# Editing a minibinder against an Activator of Hsp90 ATPase homologue domain

The target is a bacterial Activator of Hsp90 ATPase homologue 1/2-like C-terminal domain-containing protein.

Target sequence: MPTTNVERFVGAPRANVFRALLDARSVRTWMVPDGMSSRVLEFDPRVGGRFRISLTYDRPTEAGKTTAHTDTFHGVFARLVPDREVVQTVEFETEDPDLRGEMTVTYTLVDAPGGTTVTARHENLPPGLSPRDNETGFRMALAKLARLNERAAED

Starting binder: SEEGWTADQLSDEIDRLMDELNDLFDQLDRAERRGDDPEYIRELRRRIDEIMRRLRRLFRLYRQRPGHGRKMHMRMVFILLMGMSNE

The two are predicted to dock like this:
Amino acid sequence: MPTTNVERFVGAPRANVFRALLDARSVRTWMVPDGMSSRVLEFDPRVGGRFRISLTYDRPTEAGKTTAHTDTFHGVFARLVPDREVVQTVEFETEDPDLRGEMTVTYTLVDAPGGTTVTARHENLPPGLSPRDNETGFRMALAKLARLNERAAED
Amino acid sequence: SEEGWTADQLSDEIDRLMDELNDLFDQLDRAERRGDDPEYIRELRRRIDEIMRRLRRLFRLYRQRPGHGRKMHMRMVFILLMGMSNE
Repeated sequence: MPTTNVERFVGAPRANVFRALLDARSVRTWMVPDGMSSRVLEFDPRVGGRFRISLTYDRPTEAGKTTAHTDTFHGVFARLVPDREVVQTVEFETEDPDLRGEMTVTYTLVDAPGGTTVTARHENLPPGLSPRDNETGFRMALAKLARLNERAAED
Repeated sequence: SEEGWTADQLSDEIDRLMDELNDLFDQLDRAERRGDDPEYIRELRRRIDEIMRRLRRLFRLYRQRPGHGRKMHMRMVFILLMGMSNE
């Protein structure tokens, strides 16, 4: 089963980064692609707590009109080590066998000069998700996370 | 102009830009670990932001093309959602 591992330096303390990973408002800010809207349906950031998030975006139809399309995923906060580690399960709500299945995501936070090194490890990727696309998505999201935390630190 | 491109042409350019983006991310990661010149790091970040903006535009155009493949659509959703789901 494919595993990906990407990392990013963030110019902010571990506590700030840890908070941003677990704050629903922050998640809606750094995780939502431009041109999509999100709705956080559940977000209980404690061990055993659930999260459920939907994304809505427009798609063209065969008739040339545009309709809204929604993708939903959910999971559990499986492990939380304050300021050091967040482990989540993640699963798409889909009937597509290429996308079904539970994934595991581990964020690890380590002090580095001037900030934090964030590592994101993703395990048990669905067959339809290429590891390369997953790595690129992680790198893009972590770049947004870094900007959010670094802008806050500049104040 | 990219507005006249087919889904295949858009997909090819998206792939090219993703390669360039990953190369710049590699350069940025190395520069930050080494503590390189802040001006150089700022320029790398500027270039990354530019490519990310262009990718967002190309994904928007791609979503608008009739008959685009389900696989590429799911790539767009997976790239963006996986970045969010890695909390």

All structures and binding effects here are computed rather than measured, and they may be mistaken.

## Binder helices 1 and 3 and nearby loops

R75H replaces binder Arg75 in helix 3, which lies against target Asp133 and forms a salt bridge with it. The variant's predicted grip on the target loosens. No reliable bound arrangement emerges. Histidine is shorter and mostly neutral, so it probably cannot sustain the charge pair. The starting design remains the parent.

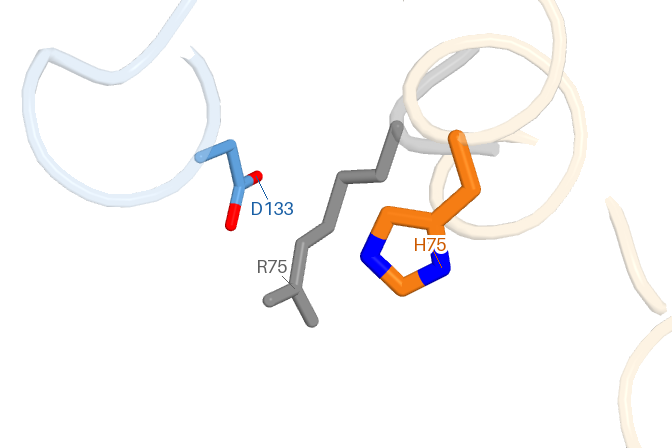
R75H beside target Asp133, with the variant laid onto the parent's pose, the old side chain gray, the new one orange and the target's residue blue. Each close-up shows one of several predicted models, with close polar atoms joined by dashes; a bond that most other predictions lack is treated as absent in the text.

N22R changes binder Asn22 in helix 1, a hydrogen-bond partner of target Thr136 and Arg139. Should the binder carry N22R, its affinity is expected to rise. Arg22 rests against target Arg132, while binder His73 loses its packing with target Arg59, and binder Val77 with target Tyr57. Arginines can stack despite their like charges, which may help, though the contacts do not clearly explain the gain. This variant becomes the parent.

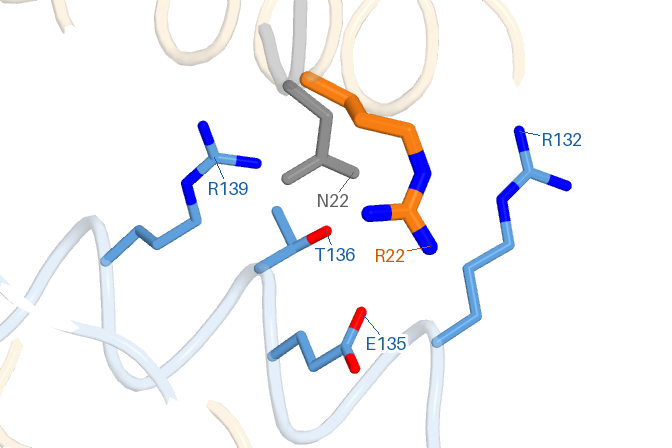
N22R among target Arg132, Glu135, Thr136 and Arg139.

R65Y and L80M come together. Binder Arg65, in a loop, only grazes target Pro60, and binder Leu80, in helix 3, sits against target Pro33 and Met36. Computed against the parent, the outcome is negative for binding. Met80 keeps both neighbors, Tyr65 finds no lasting partner, and binder Arg63 comes off target Tyr57. That loss may matter, but neither edit can be blamed alone. Both are dropped.

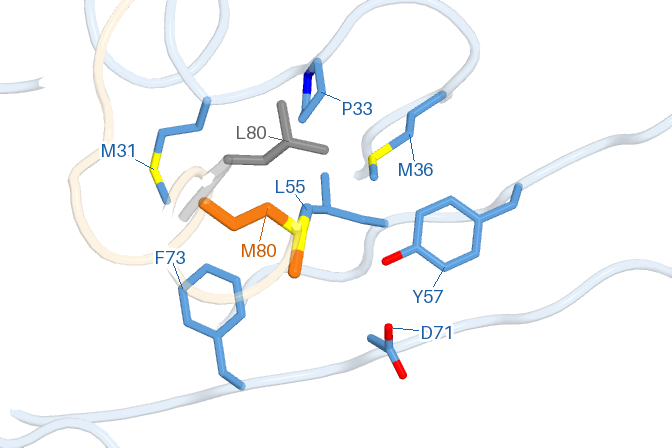
L80M with target residues including Met31, Pro33, Met36 and Tyr57.

F25Y is paired with E87I. Binder Phe25 in helix 1 lies on target Arg139 and Met140, with a backbone hydrogen bond to the former, and the binder's terminal Glu87 pairs with target Arg147. Status of the pair: predicted affinity greatly diminished versus the parent. The binder has no dependable placement. A buried hydroxyl or a missing salt bridge could be responsible, and neither edit is kept.

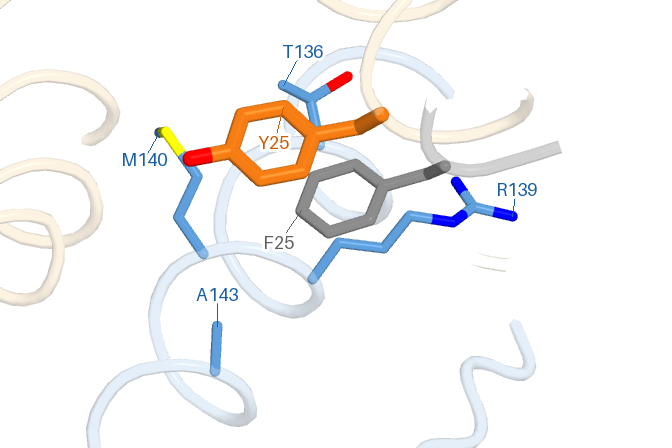
F25Y near target Thr136, Arg139, Met140 and Ala143.

R22D reverses the charge of binder Arg22, which leans on target Arg132. The takeaway for R22D is that predicted binding deteriorates. Yet Asp22 forms salt bridges with target Arg132 and Arg139 and a hydrogen bond to Thr136, and binder Met82 gains target Ala141. Meanwhile, binder Asp29 loses its bridge to target Arg139, and binder Met84 leaves target Met140. The new aspartate may compete for an arginine that is already well paired. Arg22 stays.

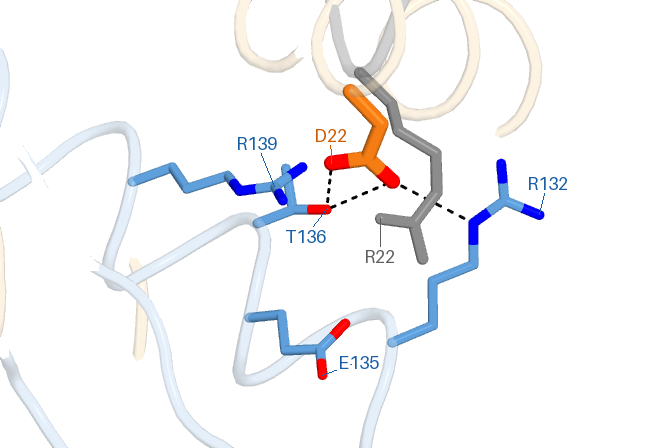
R22D with target Arg132, Glu135, Thr136 and Arg139.

E32L alters binder Glu32 in helix 1, which just brushes target Arg8 and Phe9. In the prediction, E32L appears to impair binding. The bound arrangement becomes uncertain, which such light contact hardly explains, although a nonpolar side chain may be ill suited beside the target's arginine. The edit is dropped.

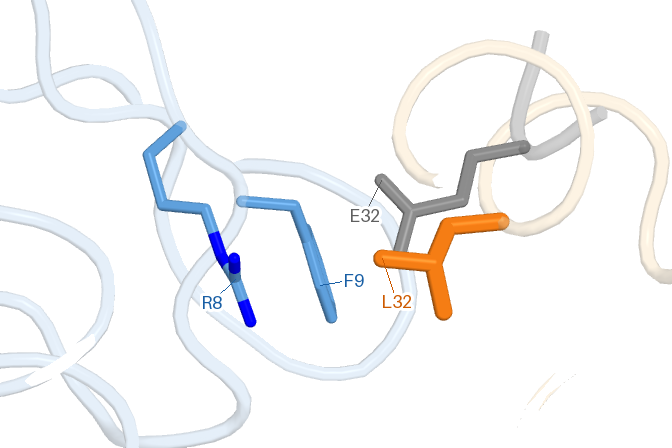
E32L beside target Arg8 and Phe9.

## The nonpolar stretch of binder helix 3

M84L exchanges binder Met84, which touches target Met140, for a branched side chain. The variant's modelled grip neither tightens nor loosens. Leu84 only skims target Trp30 and Val32, suggesting that the contact between the two methionines is dispensable. The parent keeps Met84.

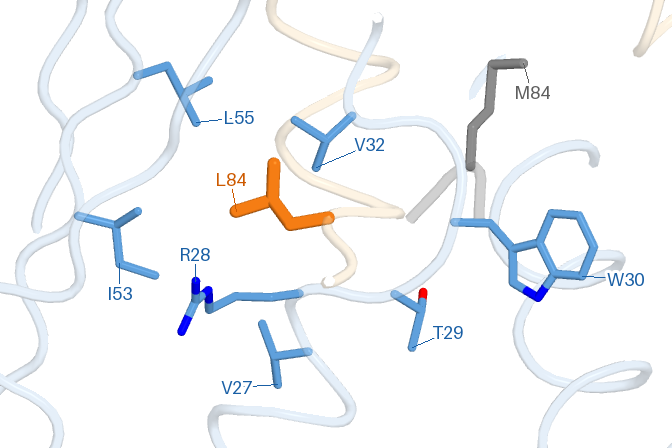
M84L near target Trp30, Val32 and Ile53, with the old binder laid onto the new pose.

I79F enlarges binder Ile79, another neighbor of target Met140. Should the binder carry I79F, its affinity is predicted to fall. Phe79 still meets that methionine, so the contacts give no clear reason. The ring may simply be too bulky for the space. Ile79 is retained.

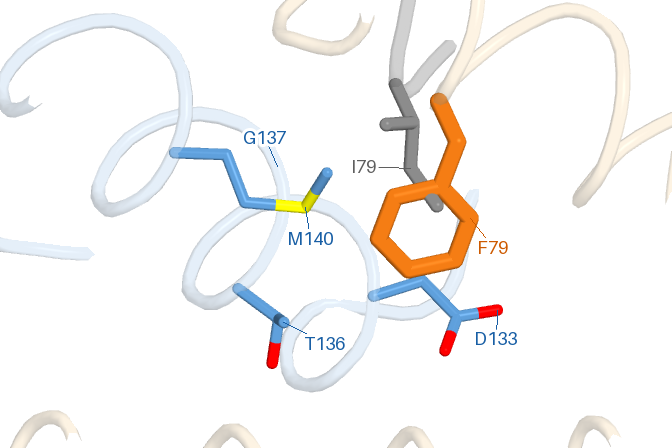
I79F among target Asp133, Thr136, Gly137 and Met140.

L80A trims binder Leu80, which rests on target Pro33 and Met36, to a methyl group. Computed against the parent, L80A comes out positive for binding. Ala80 makes only faint contact with target Met31 and Leu55. A small residue may let helix 3 settle more comfortably than leucine allows, and alanine also suits a helix. The variant is the new parent.

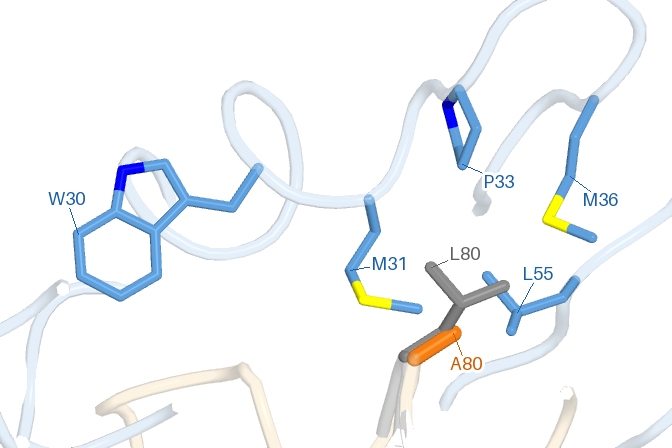
L80A with target Trp30, Met31, Pro33, Met36 and Leu55.

## Around the target's helix from Arg132 onward

F25W and R75K alter two helices at once. Binder Phe25 covers target Arg139 and Met140, while binder Arg75 holds its salt bridge to target Asp133. Status of this variant: computed affinity sharply diminished versus the parent. No trustworthy pose is found. Tryptophan may overfill its site, and lysine may not reproduce arginine's broad contact with a carboxylate, but the effects cannot be separated. Both edits are discarded.

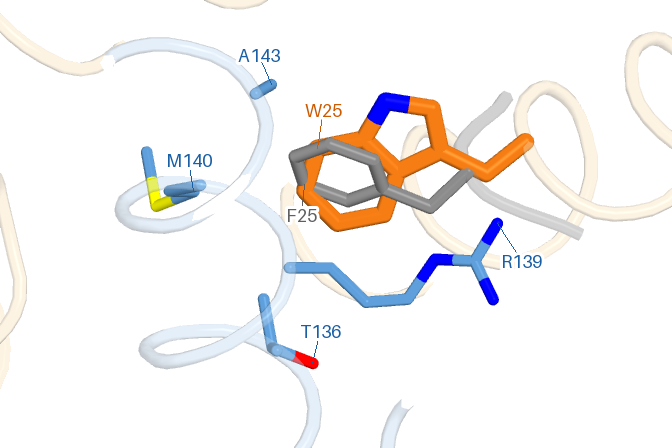
F25W beside target Thr136, Arg139, Met140 and Ala143.

R22H and D26E sit one turn apart on helix 1, where binder Arg22 lies along target Arg132 and binder Asp26 pairs with target Arg139. Here the takeaway is that modelled binding deteriorates. Both new residues keep those partners, and binder Arg70 gains a salt bridge to target Asp98, while binder Met52 loses target Lys144. These mixed changes leave the decline unexplained. The parent is unchanged.

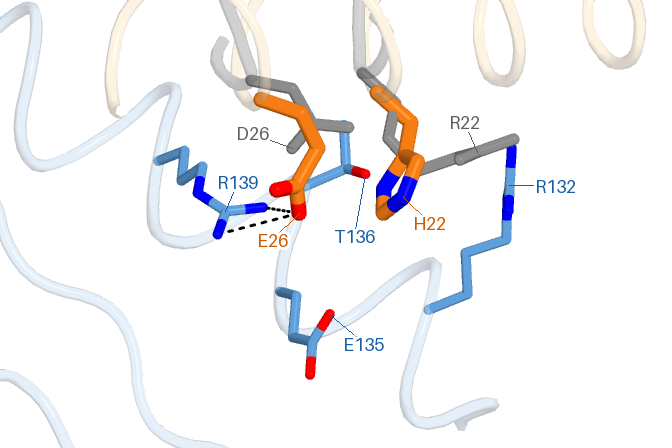
R22H and D26E with target Arg132, Glu135, Thr136 and Arg139.

R56Y replaces binder Arg56 in helix 2, which has no consistent target partner in the parent. R56Y appears to improve predicted binding. Tyr56 settles against target Pro33 and Met140. Binder Phe25 also regains its backbone hydrogen bond to target Arg139, and binder Leu28 meets target Arg8. The ring probably covers nonpolar surface that the flexible, charged arginine left open. The edit is carried forward.

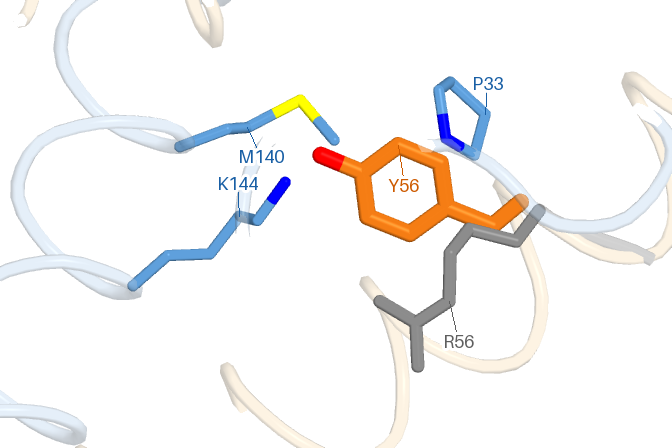
R56Y near target Pro33, Met140 and Lys144.

D26E, now alone, lengthens binder Asp26, the salt-bridge partner of target Arg139, by one carbon. The variant's computed grip loosens. Glu26 holds no stable contact, and the Phe25 and Leu28 contacts the binder just gained disappear. Binder Phe78 trades target Asp133 for Leu99 and Gly128. Glutamate does make the bridge alongside R22H, so it can reach, but aspartate probably holds the geometry more reliably. Asp26 stays.

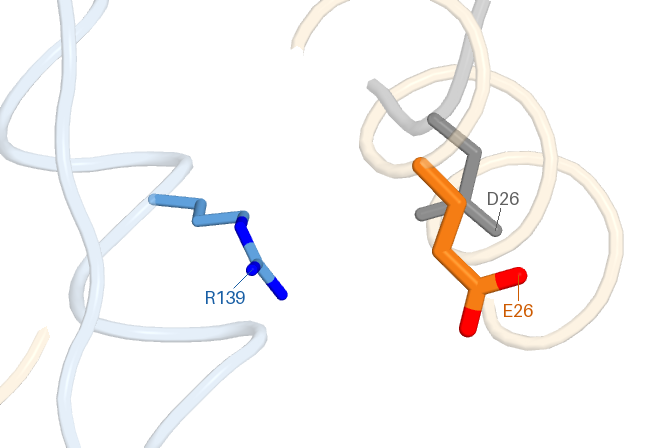
D26E beside target Arg139.

## Helix 3 and the edge at target Arg8

S85A removes the hydroxyl from binder Ser85, which lies near the end of helix 3 without a regular target contact. Should the binder carry S85A, its affinity is expected to hold steady. Ala85 makes a backbone hydrogen bond to target Tyr107, apparently with little net benefit. The edit is not adopted.

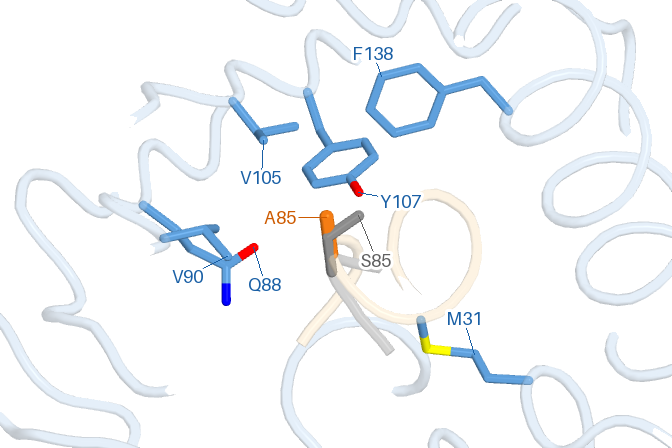
S85A with target residues including Val90, Val105, Tyr107 and Phe138.

L28I moves the branch point of binder Leu28, a helix 1 residue lying against target Arg8. Computed against the parent, the result is negative for binding. Ile28 no longer keeps contact with the target. Branching next to the backbone probably limits its reach and suits the helix less well. Leu28 remains.

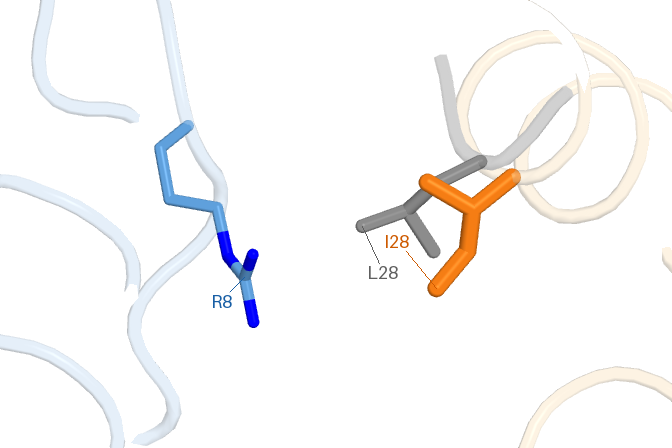
L28I next to target Arg8.

R45F replaces binder Arg45 in helix 2. Although close to the like charge of target Arg8, this arginine bridges to target Glu150 and hydrogen-bonds to the backbone of target Phe9. Status of R45F: predicted affinity heavily diminished versus the parent. Phe45 rests on target Arg8 and the binder shifts. Binder Leu21 and Glu32 pick up target Thr136 and Arg8, but binder Arg33, Met52 and Phe78 lose target Glu7, Ala143 and Asp133, respectively. The arginine's polar contacts probably help position the whole binder, and the parent keeps it.

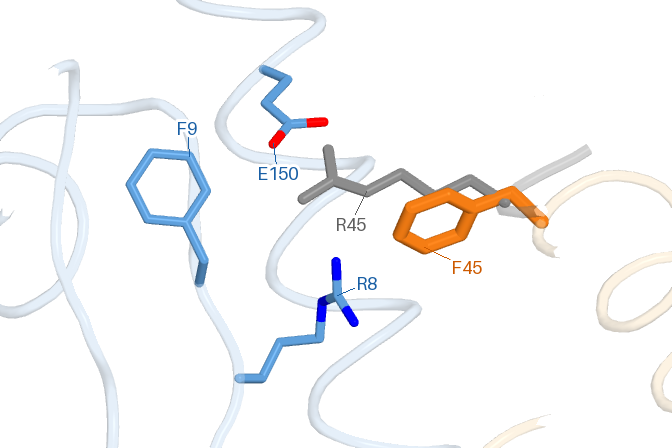
R45F with target Arg8, Phe9 and Glu150.

F78M and S85V both fall in helix 3. Binder Phe78 contacts target Leu129, Asp133 and Asn134, while binder Ser85 has no settled partner. The takeaway for this pair is that predicted binding improves. Met78 keeps target Leu129 and Asn134, and Val85 lightly touches target Leu21 and Tyr107. Binder Leu28 leaves target Arg8, and binder Asp49 loses its salt bridge to target Arg147. A flexible methionine may fit more easily, or valine may suit the nonpolar surroundings, but neither is tested alone. Both are kept.

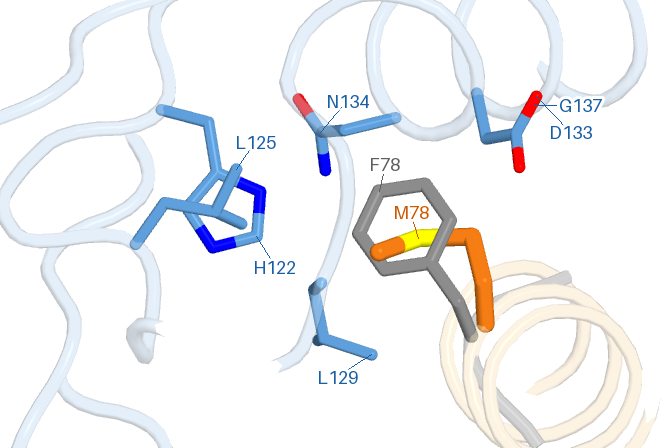
F78M among target residues including Leu125, Leu129, Asp133 and Asn134.

## The whole interface

The best design carries N22R, R56Y, F78M, L80A and S85V. It is predicted to bind far better than the starting binder, and its interface is modelled with confidence.

Final binder: SEEGWTADQLSDEIDRLMDELRDLFDQLDRAERRGDDPEYIRELRRRIDEIMRRLYRLFRLYRQRPGHGRKMHMRMVMIALMGMVNE

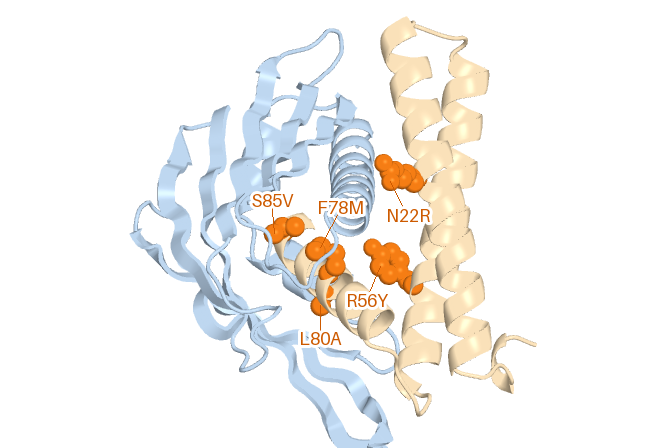
The final complex, with the target pale blue, the binder pale orange and the side chains that differ from the start as orange spheres.

The predictions favor a nonpolar cluster around target Met140, built from binder Leu21, Phe25, Met52, Tyr56 and Ile79. Tyrosine serves better than arginine at 56, and isoleucine better than phenylalanine at 79. Along helix 3, binder Met74, Val77, Met78, Leu81 and Met82 cover a largely nonpolar target surface that includes Phe73, Phe92, Leu99, Leu129 and Phe138. Alanine is preferred to leucine at binder position 80, position 84 accepts methionine or leucine, and Met78 and Val85 are favored as a pair.

Around this core, the predictions favor specific charge pairs: binder Arg75 with target Asp133, binder Asp26 and Asp29 with target Arg139, and binder Arg45 with target Glu150. Arginine is preferred at binder position 22 even beside target Arg132, so matching charges alone is an unreliable guide.

On the binder, the predictions argue against histidine at 75, phenylalanine at 45, aspartate at 22 and leucine at 32, and even against the conservative D26E and L28I. Larger rings at 25 also warrant caution, though each is tested only alongside another edit.